# Fitting a nanobody to a DUF2255 family protein

The surface this nanobody covers on its target, a DUF2255 family protein, is a patchwork of strands, loops and short stretches of helix. It mixes hydrophobic side chains, including tryptophan, isoleucine and valine, with charged and polar ones.

Target sequence: MSGWTEEQLDGIGGTGEIRITSRGDDGELRRSRIIWVVREGDELYVRSVNGSGAAWYRGTRDHLAGHVSADGVEADVAFEDADDSLDDRIDAAYRAKYGAGSAAVDQITSPDARATTMRLVPDPA

Starting nanobody: QVQLVESGGGLVQPGGSLRLSCAASGFIFILSRMNWVRQPPGKGLEWVSDIGSFGRFITYADSVEGRFTIIRDNDKKMVYLQMTSLKTEDTAVYYCARGDAEAEVTPGSMDFDYEGQGTQVTVSS

In silico complex, binder last:
Amino acid sequence: MSGWTEEQLDGIGGTGEIRITSRGDDGELRRSRIIWVVREGDELYVRSVNGSGAAWYRGTRDHLAGHVSADGVEADVAFEDADDSLDDRIDAAYRAKYGAGSAAVDQITSPDARATTMRLVPDPA
Amino acid sequence: QVQLVESGGGLVQPGGSLRLSCAASGFIFILSRMNWVRQPPGKGLEWVSDIGSFGRFITYADSVEGRFTIIRDNDKKMVYLQMTSLKTEDTAVYYCARGDAEAEVTPGSMDFDYEGQGTQVTVSS
């Protein structure tokens, strides 16, 4: 099965923050970051609030592979750039989860943050 | 303007307790990891604890683990350090410090961009 399990969606998608990391050339996990995550449909999406210059985002570019965890639920993932056509739906997911009208949500729905939108694709078991 | 204002320090006997407060303003508080650091007399800065945006992903220096508790209140934009079982080696100026929203999650990291003016804690018989 190529999608998320219900346990993963509930645990990872339902928490306020996740731990995310990317894999390096040696296959080892890099240092992790704590970031926001949103669920849209049965998919999980992330953005960098600091835009494409952020070190963790740039780290994903080498192999597009990494790991996420939250509340004891973990997954190896691939990172896949999201289609720009999803930007408004993903913006709405951030507003619904973290509060419309907050300065934090304004920043993660900004053009610089939108440009970093990636779908988290769970690796096959 | 970013402001971090620490308070709650004082003179206390060994075994005593204090609660430090940090009032934050001028930035998007929920996007920052918050830290306590301290400077003992005649020494450099020493990391004490950090806490993630939603009150999770908490770490402590070995020297204070089990005795100190870091707490954040996002509604009031406050960070607290509840200190118990105080020792003379806890004597220091304590600073509240802001980390980058997407900073590396490495215990003991001193990678922060703002700190307050500090509050003095003196533990002495």

All structures and binding outcomes here are computed predictions, not measurements. Each variant is compared with the baseline, meaning the best design so far. Residues are numbered sequentially along each chain, not by an antibody scheme.

## Around the target's Trp36

The binder's Phe54 lies against target Gly16, Glu17, Trp36 and Tyr98, and its backbone hydrogen-bonds to Glu17. Does F54V leave the target more firmly bound in the model?

Result: No, less firmly, by prediction. The variant has no dependable placement on the target. Valine is much smaller than phenylalanine, and the starting design may rely on the ring's broad contact.

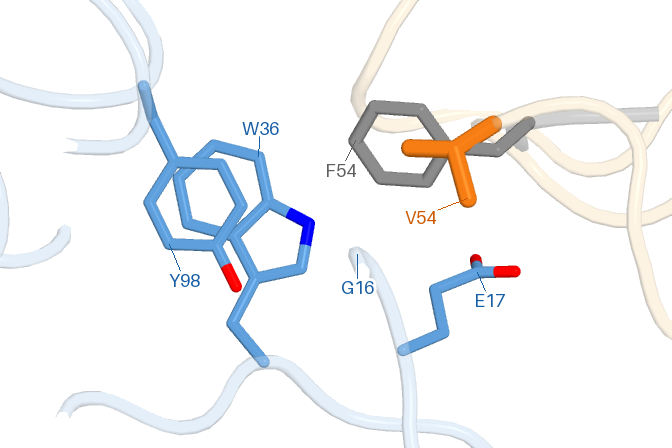
F54V, with the old side chain in gray, the new one in orange, and target Gly16, Glu17, Trp36 and Tyr98 in blue. Dashes in these pictures mark polar contacts in a single prediction; some don't hold up in repeat predictions, and the text doesn't count them.

The binder's Leu31, in CDR1, rests on target Trp36, Val49 and Ala104. Is L31I enhancing, neutral or detrimental for predicted affinity?

Result: Detrimental, and the modelled binding position becomes uncertain. Isoleucine is just as large but branches closer to the backbone, which suggests that shape matters on this hydrophobic patch.

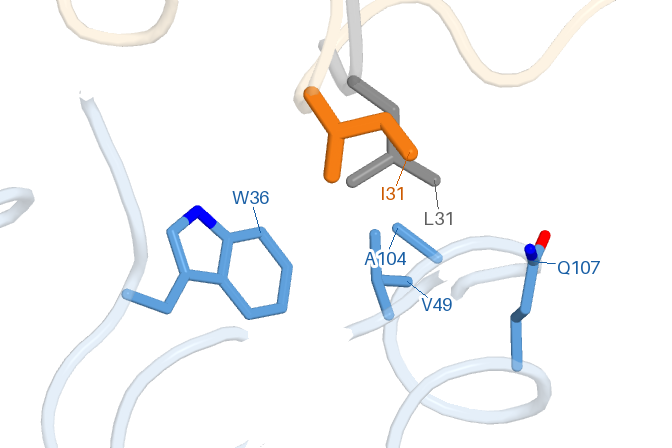
L31I beside target Trp36, Val49, Ala104 and Gln107.

The binder's Ser53, in CDR2, hydrogen-bonds to target Glu17 through both backbone and side chain. Is it true that the S53N variant is predicted to bind more poorly than the baseline?

Result: Yes, weaker binding is predicted, with no reliable complex to inspect. Asparagine can also form hydrogen bonds, but its longer amide may not fit where the small hydroxyl does.

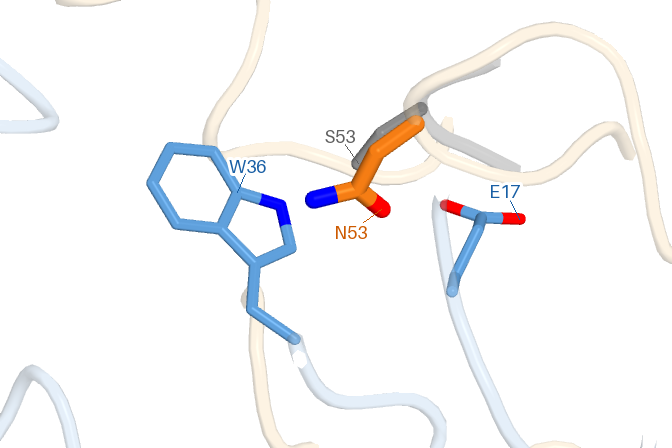
S53N with target Glu17 and Trp36.

The binder's Ala101, in CDR3, only grazes target Ile34. Does A101L give a firmer modelled hold on the target?

Result: No, the predicted hold is about as firm, so alanine stays. Leucine reaches target Trp36, while the binder's Arg56 loses its hydrogen bond to target Thr15. The gain and the loss may offset each other.

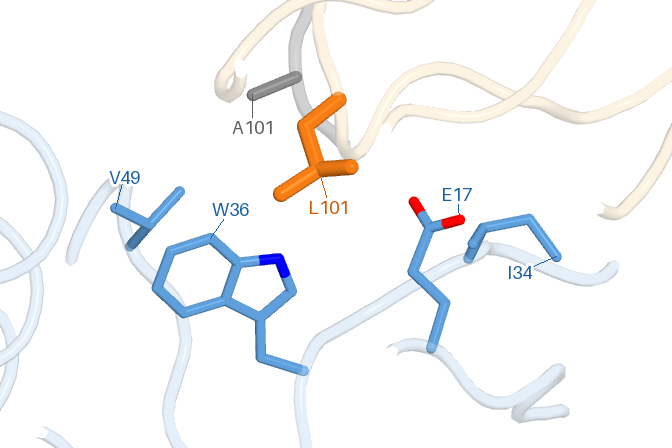
A101L among target Glu17, Ile34, Trp36 and Val49.

L31Y puts an aromatic ring where the binder's leucine meets target Trp36, Val49 and Ala104. Is its computed effect on affinity enhancing, neutral or detrimental?

Result: Detrimental. The model cannot place this variant with confidence. Tyrosine is longer, more rigid and polar at its tip, so it may crowd a patch that accommodates leucine.

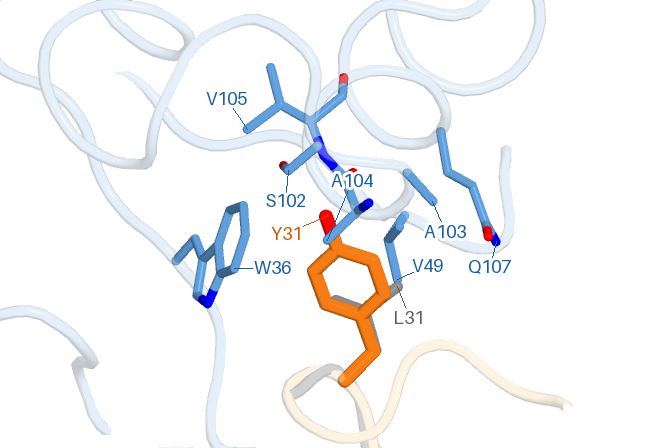
L31Y laid onto the baseline's pose, with target residues including Trp36, Val49, Ala104 and Gln107.

## From the target's Glu17 across to Val49

The binder's Phe57 covers target Glu17, Arg19 and Ile34. Would a colleague be right to expect poorer binding from F57K?

Result: Yes, predicted binding falls, and no trustworthy arrangement emerges. Lysine could in principle pair with target Glu17, but it gives up a flat packing surface and may be repelled by target Arg19.

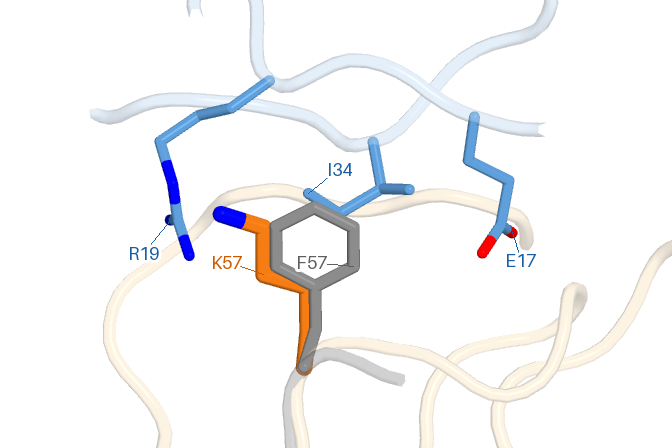
F57K laid onto the baseline's pose, beside target Glu17, Arg19 and Ile34.

S53R replaces the binder's serine, hydrogen-bonded to target Glu17, with a long, positively charged side chain. Is the target held more firmly in the model?

Result: No, the predicted hold is weaker, and the binding geometry is unresolved. An opposite charge near target Glu17 is evidently not enough. As with asparagine, lack of room is a plausible cause.

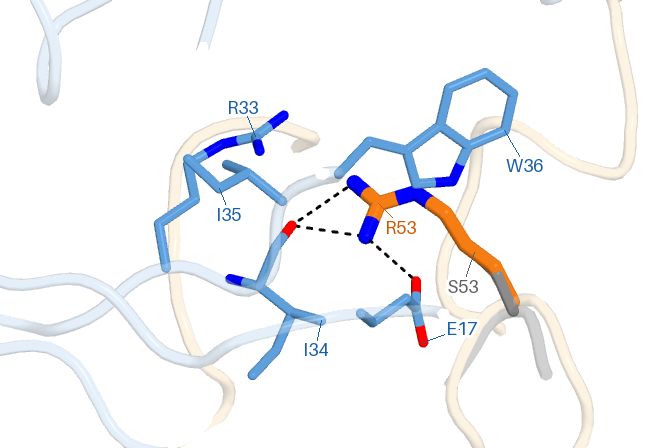
S53R with target Glu17, Arg33, Ile34, Ile35 and Trp36.

L31N brings an amide to the binder's contact with target Trp36, Val49 and Ala104. Does it enhance predicted affinity, leave it alone or reduce it?

Result: It reduces predicted affinity and leaves no convincing complex. Asparagine resembles leucine in outline, but its polar end is probably costly to bury here. Leucine thus outperforms an isomer, a larger ring and a polar lookalike.

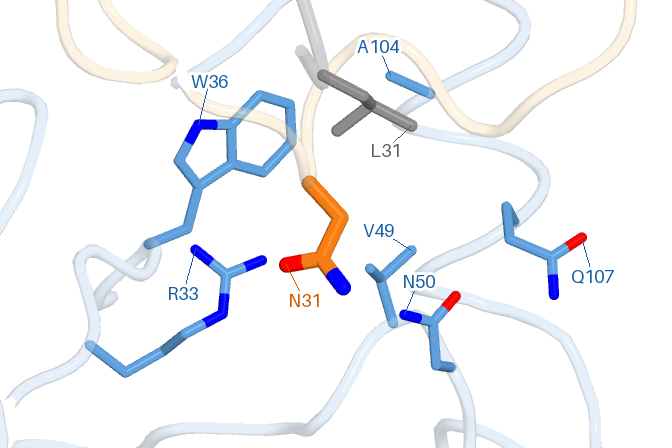
L31N near target Trp36, Val49, Asn50 and Ala104.

## Where CDR3 meets the target

The binder's Glu102 nestles against target Ile35, Ser48, Val49, Asn50 and Trp56. It hydrogen-bonds to target Ser48, Asn50, Trp56 and the backbone of Val49, while its own backbone bonds to target Arg33. Is it true that E102Q binds more poorly in the model?

Result: Yes, binding is predicted to weaken, and the variant's position is in doubt. Glutamine keeps the shape but removes the charge and turns an acceptor oxygen into a donor group. That probably suits a pocket lined with hydrogen-bond donors less well.

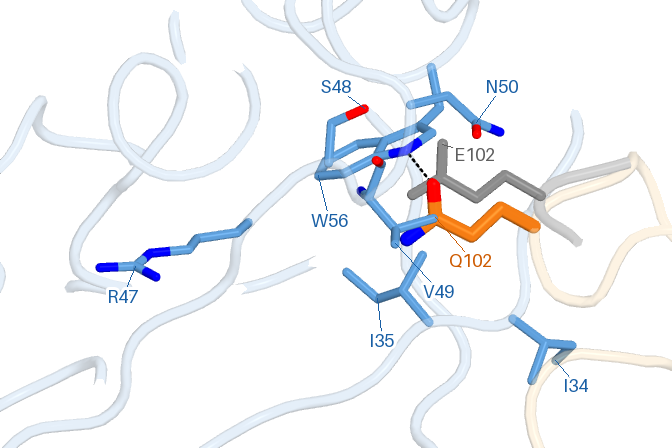
E102Q with target residues including Ile35, Ser48, Val49, Asn50 and Trp56.

The binder's Val105 sits against target Arg33 and Ile34 and makes a backbone-to-backbone hydrogen bond with target Ser32. Does V105T tighten the modelled grip?

Result: No, the predicted grip is about the same, and valine stays. Threonine keeps those contacts and adds hydrogen bonds to target Arg19 and Ser32, while the bond from binder Arg56 to target Thr15 disappears. The new bonds may do little more than replace bonds to water.

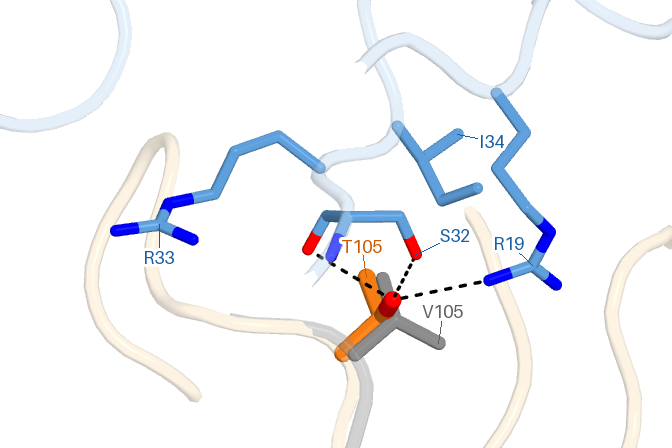
V105T beside target Arg19, Ser32, Arg33 and Ile34.

A101G removes the methyl group of the binder's Ala101, a residue that just brushes target Ile34. Is the predicted effect enhancing, neutral or detrimental?

Result: Detrimental, with no well-defined complex in the model. So light a contact hardly explains the loss. Glycine may instead loosen the loop that positions the binder's neighbouring Glu102.

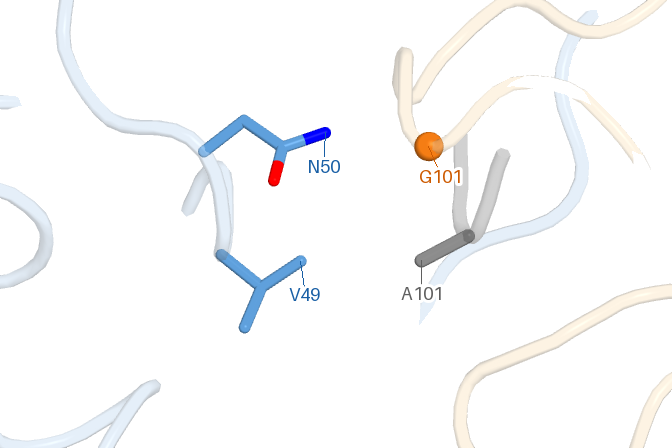
A101G laid onto the baseline's pose, with target Val49 and Asn50.

E102L puts a hydrocarbon side chain where the binder's glutamate bonds to target Ser48, Val49, Asn50 and Trp56. Is this variant expected to bind more poorly than the baseline?

Result: Yes, computed binding is poorer, and no reliable fit is found. Leucine's side chain cannot form hydrogen bonds. Together with the glutamine variant, this suggests that the pocket needs the carboxylate itself.

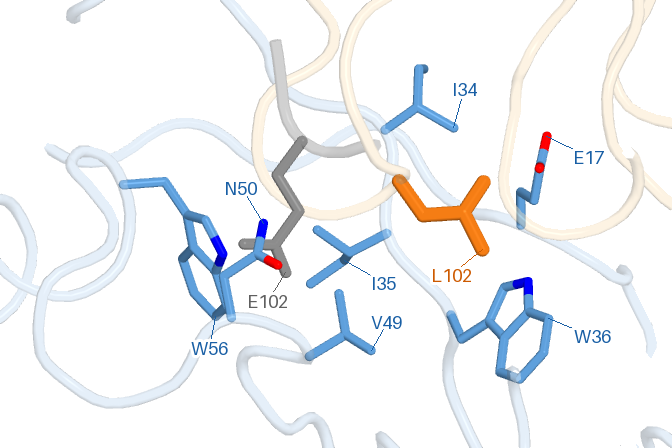
E102L among target Ile35, Val49, Asn50, Trp56 and their neighbours.

## Beside the target's Ile34 and Glu17

F57H changes the binder ring that lies over target Glu17, Arg19 and Ile34. Does it leave the target more firmly bound in the model?

Result: No, less firmly, and the predicted placement is unreliable. Histidine is aromatic, but smaller and more polar than phenylalanine. Since lysine also loses ground, a broad hydrophobic face seems to be what counts.

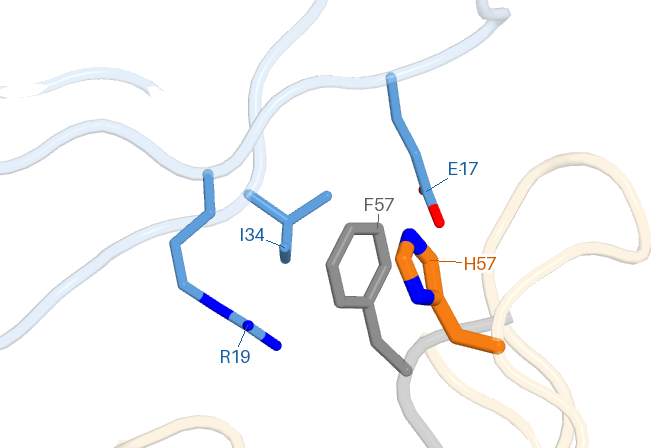
F57H with target Glu17, Arg19 and Ile34.

The binder's Gly52 makes only glancing contact with target Glu17. Is G52Y enhancing, neutral or detrimental for predicted affinity?

Result: Enhancing, by a large predicted margin, and this variant becomes the baseline. Tyr52 settles against target Ile34, and the binder's Arg56 gains packing and a backbone hydrogen bond with target Glu17. Binder Ser53 loses its side-chain bond to that glutamate, and binder Glu102 loses its packing against target Asn50. The ring probably fills space that glycine leaves empty, covering enough hydrophobic surface to outweigh those losses.

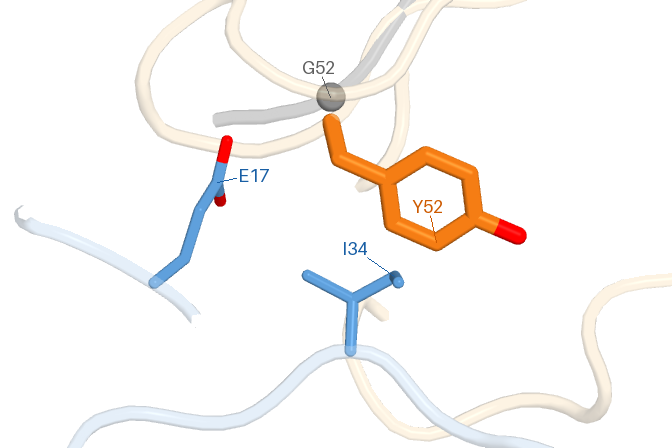
G52Y beside target Glu17 and Ile34.

In this baseline, the binder's Phe54 still contacts target Gly16, Glu17, Trp36 and Tyr98. With Tyr52 present, is it true that F54V is predicted to bind more poorly?

Result: No, it is predicted to bind more strongly, making G52Y/F54V the baseline. Valine gives up target Trp36 and Tyr98 but keeps the contacts with Gly16 and Glu17, including the backbone bond. Binder Ser53 now hydrogen-bonds to target Trp36, and the backbone of binder Phe57 to target Glu17.

The same substitution is unfavourable in the starting design, so its effect depends on position 52. Perhaps once Tyr52 anchors the loop, a smaller residue at 54 lets it settle more closely.

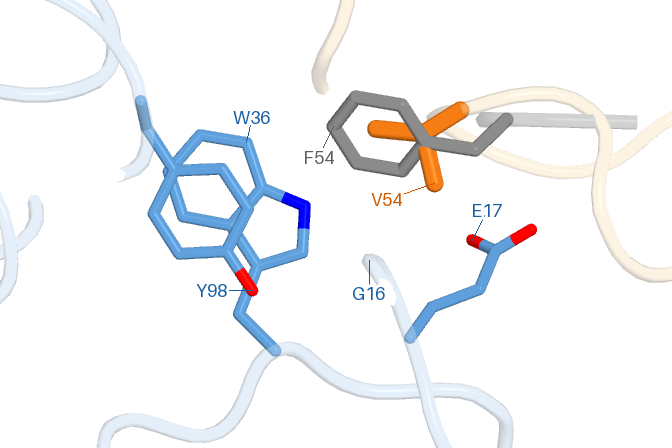
F54V with target Gly16, Glu17, Trp36 and Tyr98.

The binder's Ala101 still scarcely reaches target Ile34. Does A101M give a firmer modelled hold than the baseline has?

Result: Yes, a firmer hold is predicted, and the substitution is kept. Methionine lies against target Ile35 and Trp36, whereas leucine here packs only against Trp36. Its flexible, unbranched chain may follow the surface better, although the two are tested on different baselines and cannot be compared directly.

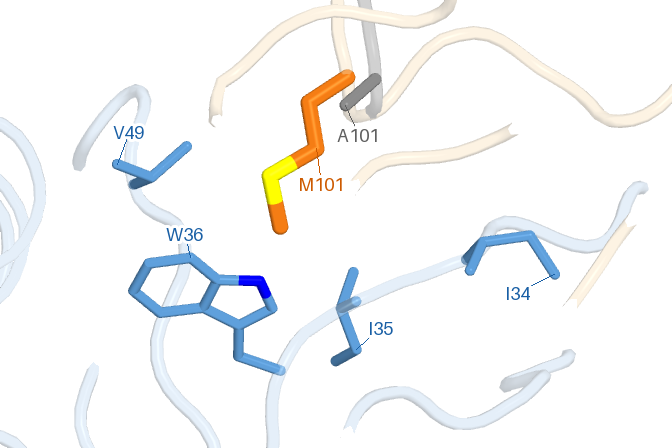
A101M among target Ile34, Ile35, Trp36 and Val49.

## The whole interface

The best design overall is G52Y/F54V/A101M. It is predicted to bind far better than the starting nanobody, and its interface is modelled with confidence.

Final nanobody: QVQLVESGGGLVQPGGSLRLSCAASGFIFILSRMNWVRQPPGKGLEWVSDIYSVGRFITYADSVEGRFTIIRDNDKKMVYLQMTSLKTEDTAVYYCARGDMEAEVTPGSMDFDYEGQGTQVTVSS

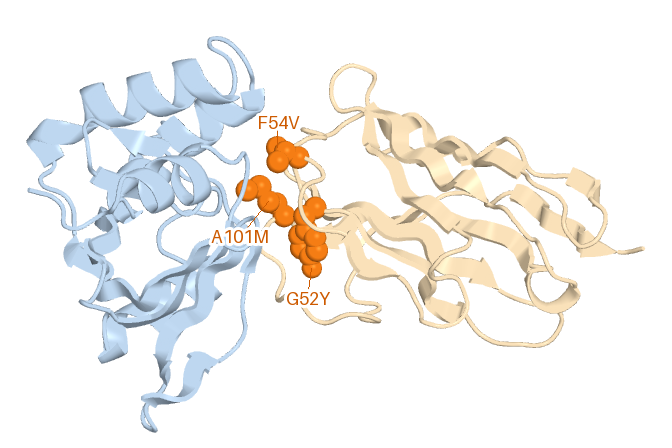
The final complex, with the target in pale blue, the binder in pale orange and the side chains of G52Y/F54V/A101M as orange spheres.

The predictions favor a binder that covers the target's Ile34, Ile35 and Trp36 with hydrophobic side chains. On the binder, that means Tyr52 and Phe57 over target Ile34, a flexible Met101 against target Ile35 and Trp36, and Leu31 on the patch formed by target Trp36, Val49 and Ala104.

They also favor precise polar contacts around this core. Binder position 102 calls for glutamate, which bonds to target Ser48, Asn50 and Trp56. Position 53 does best with a small serine, in a loop whose backbone bonds to target Glu17. Valine is preferred to phenylalanine at binder position 54 only once Tyr52 is present.

The binder substitutions to avoid, by these predictions, are a reshaped or polar side chain at 31, a larger one at 53, a polar or charged one at 57, glycine at 101 and loss of the carboxylate at 102. Extra hydrogen bonds from threonine at 105 bring no clear predicted gain.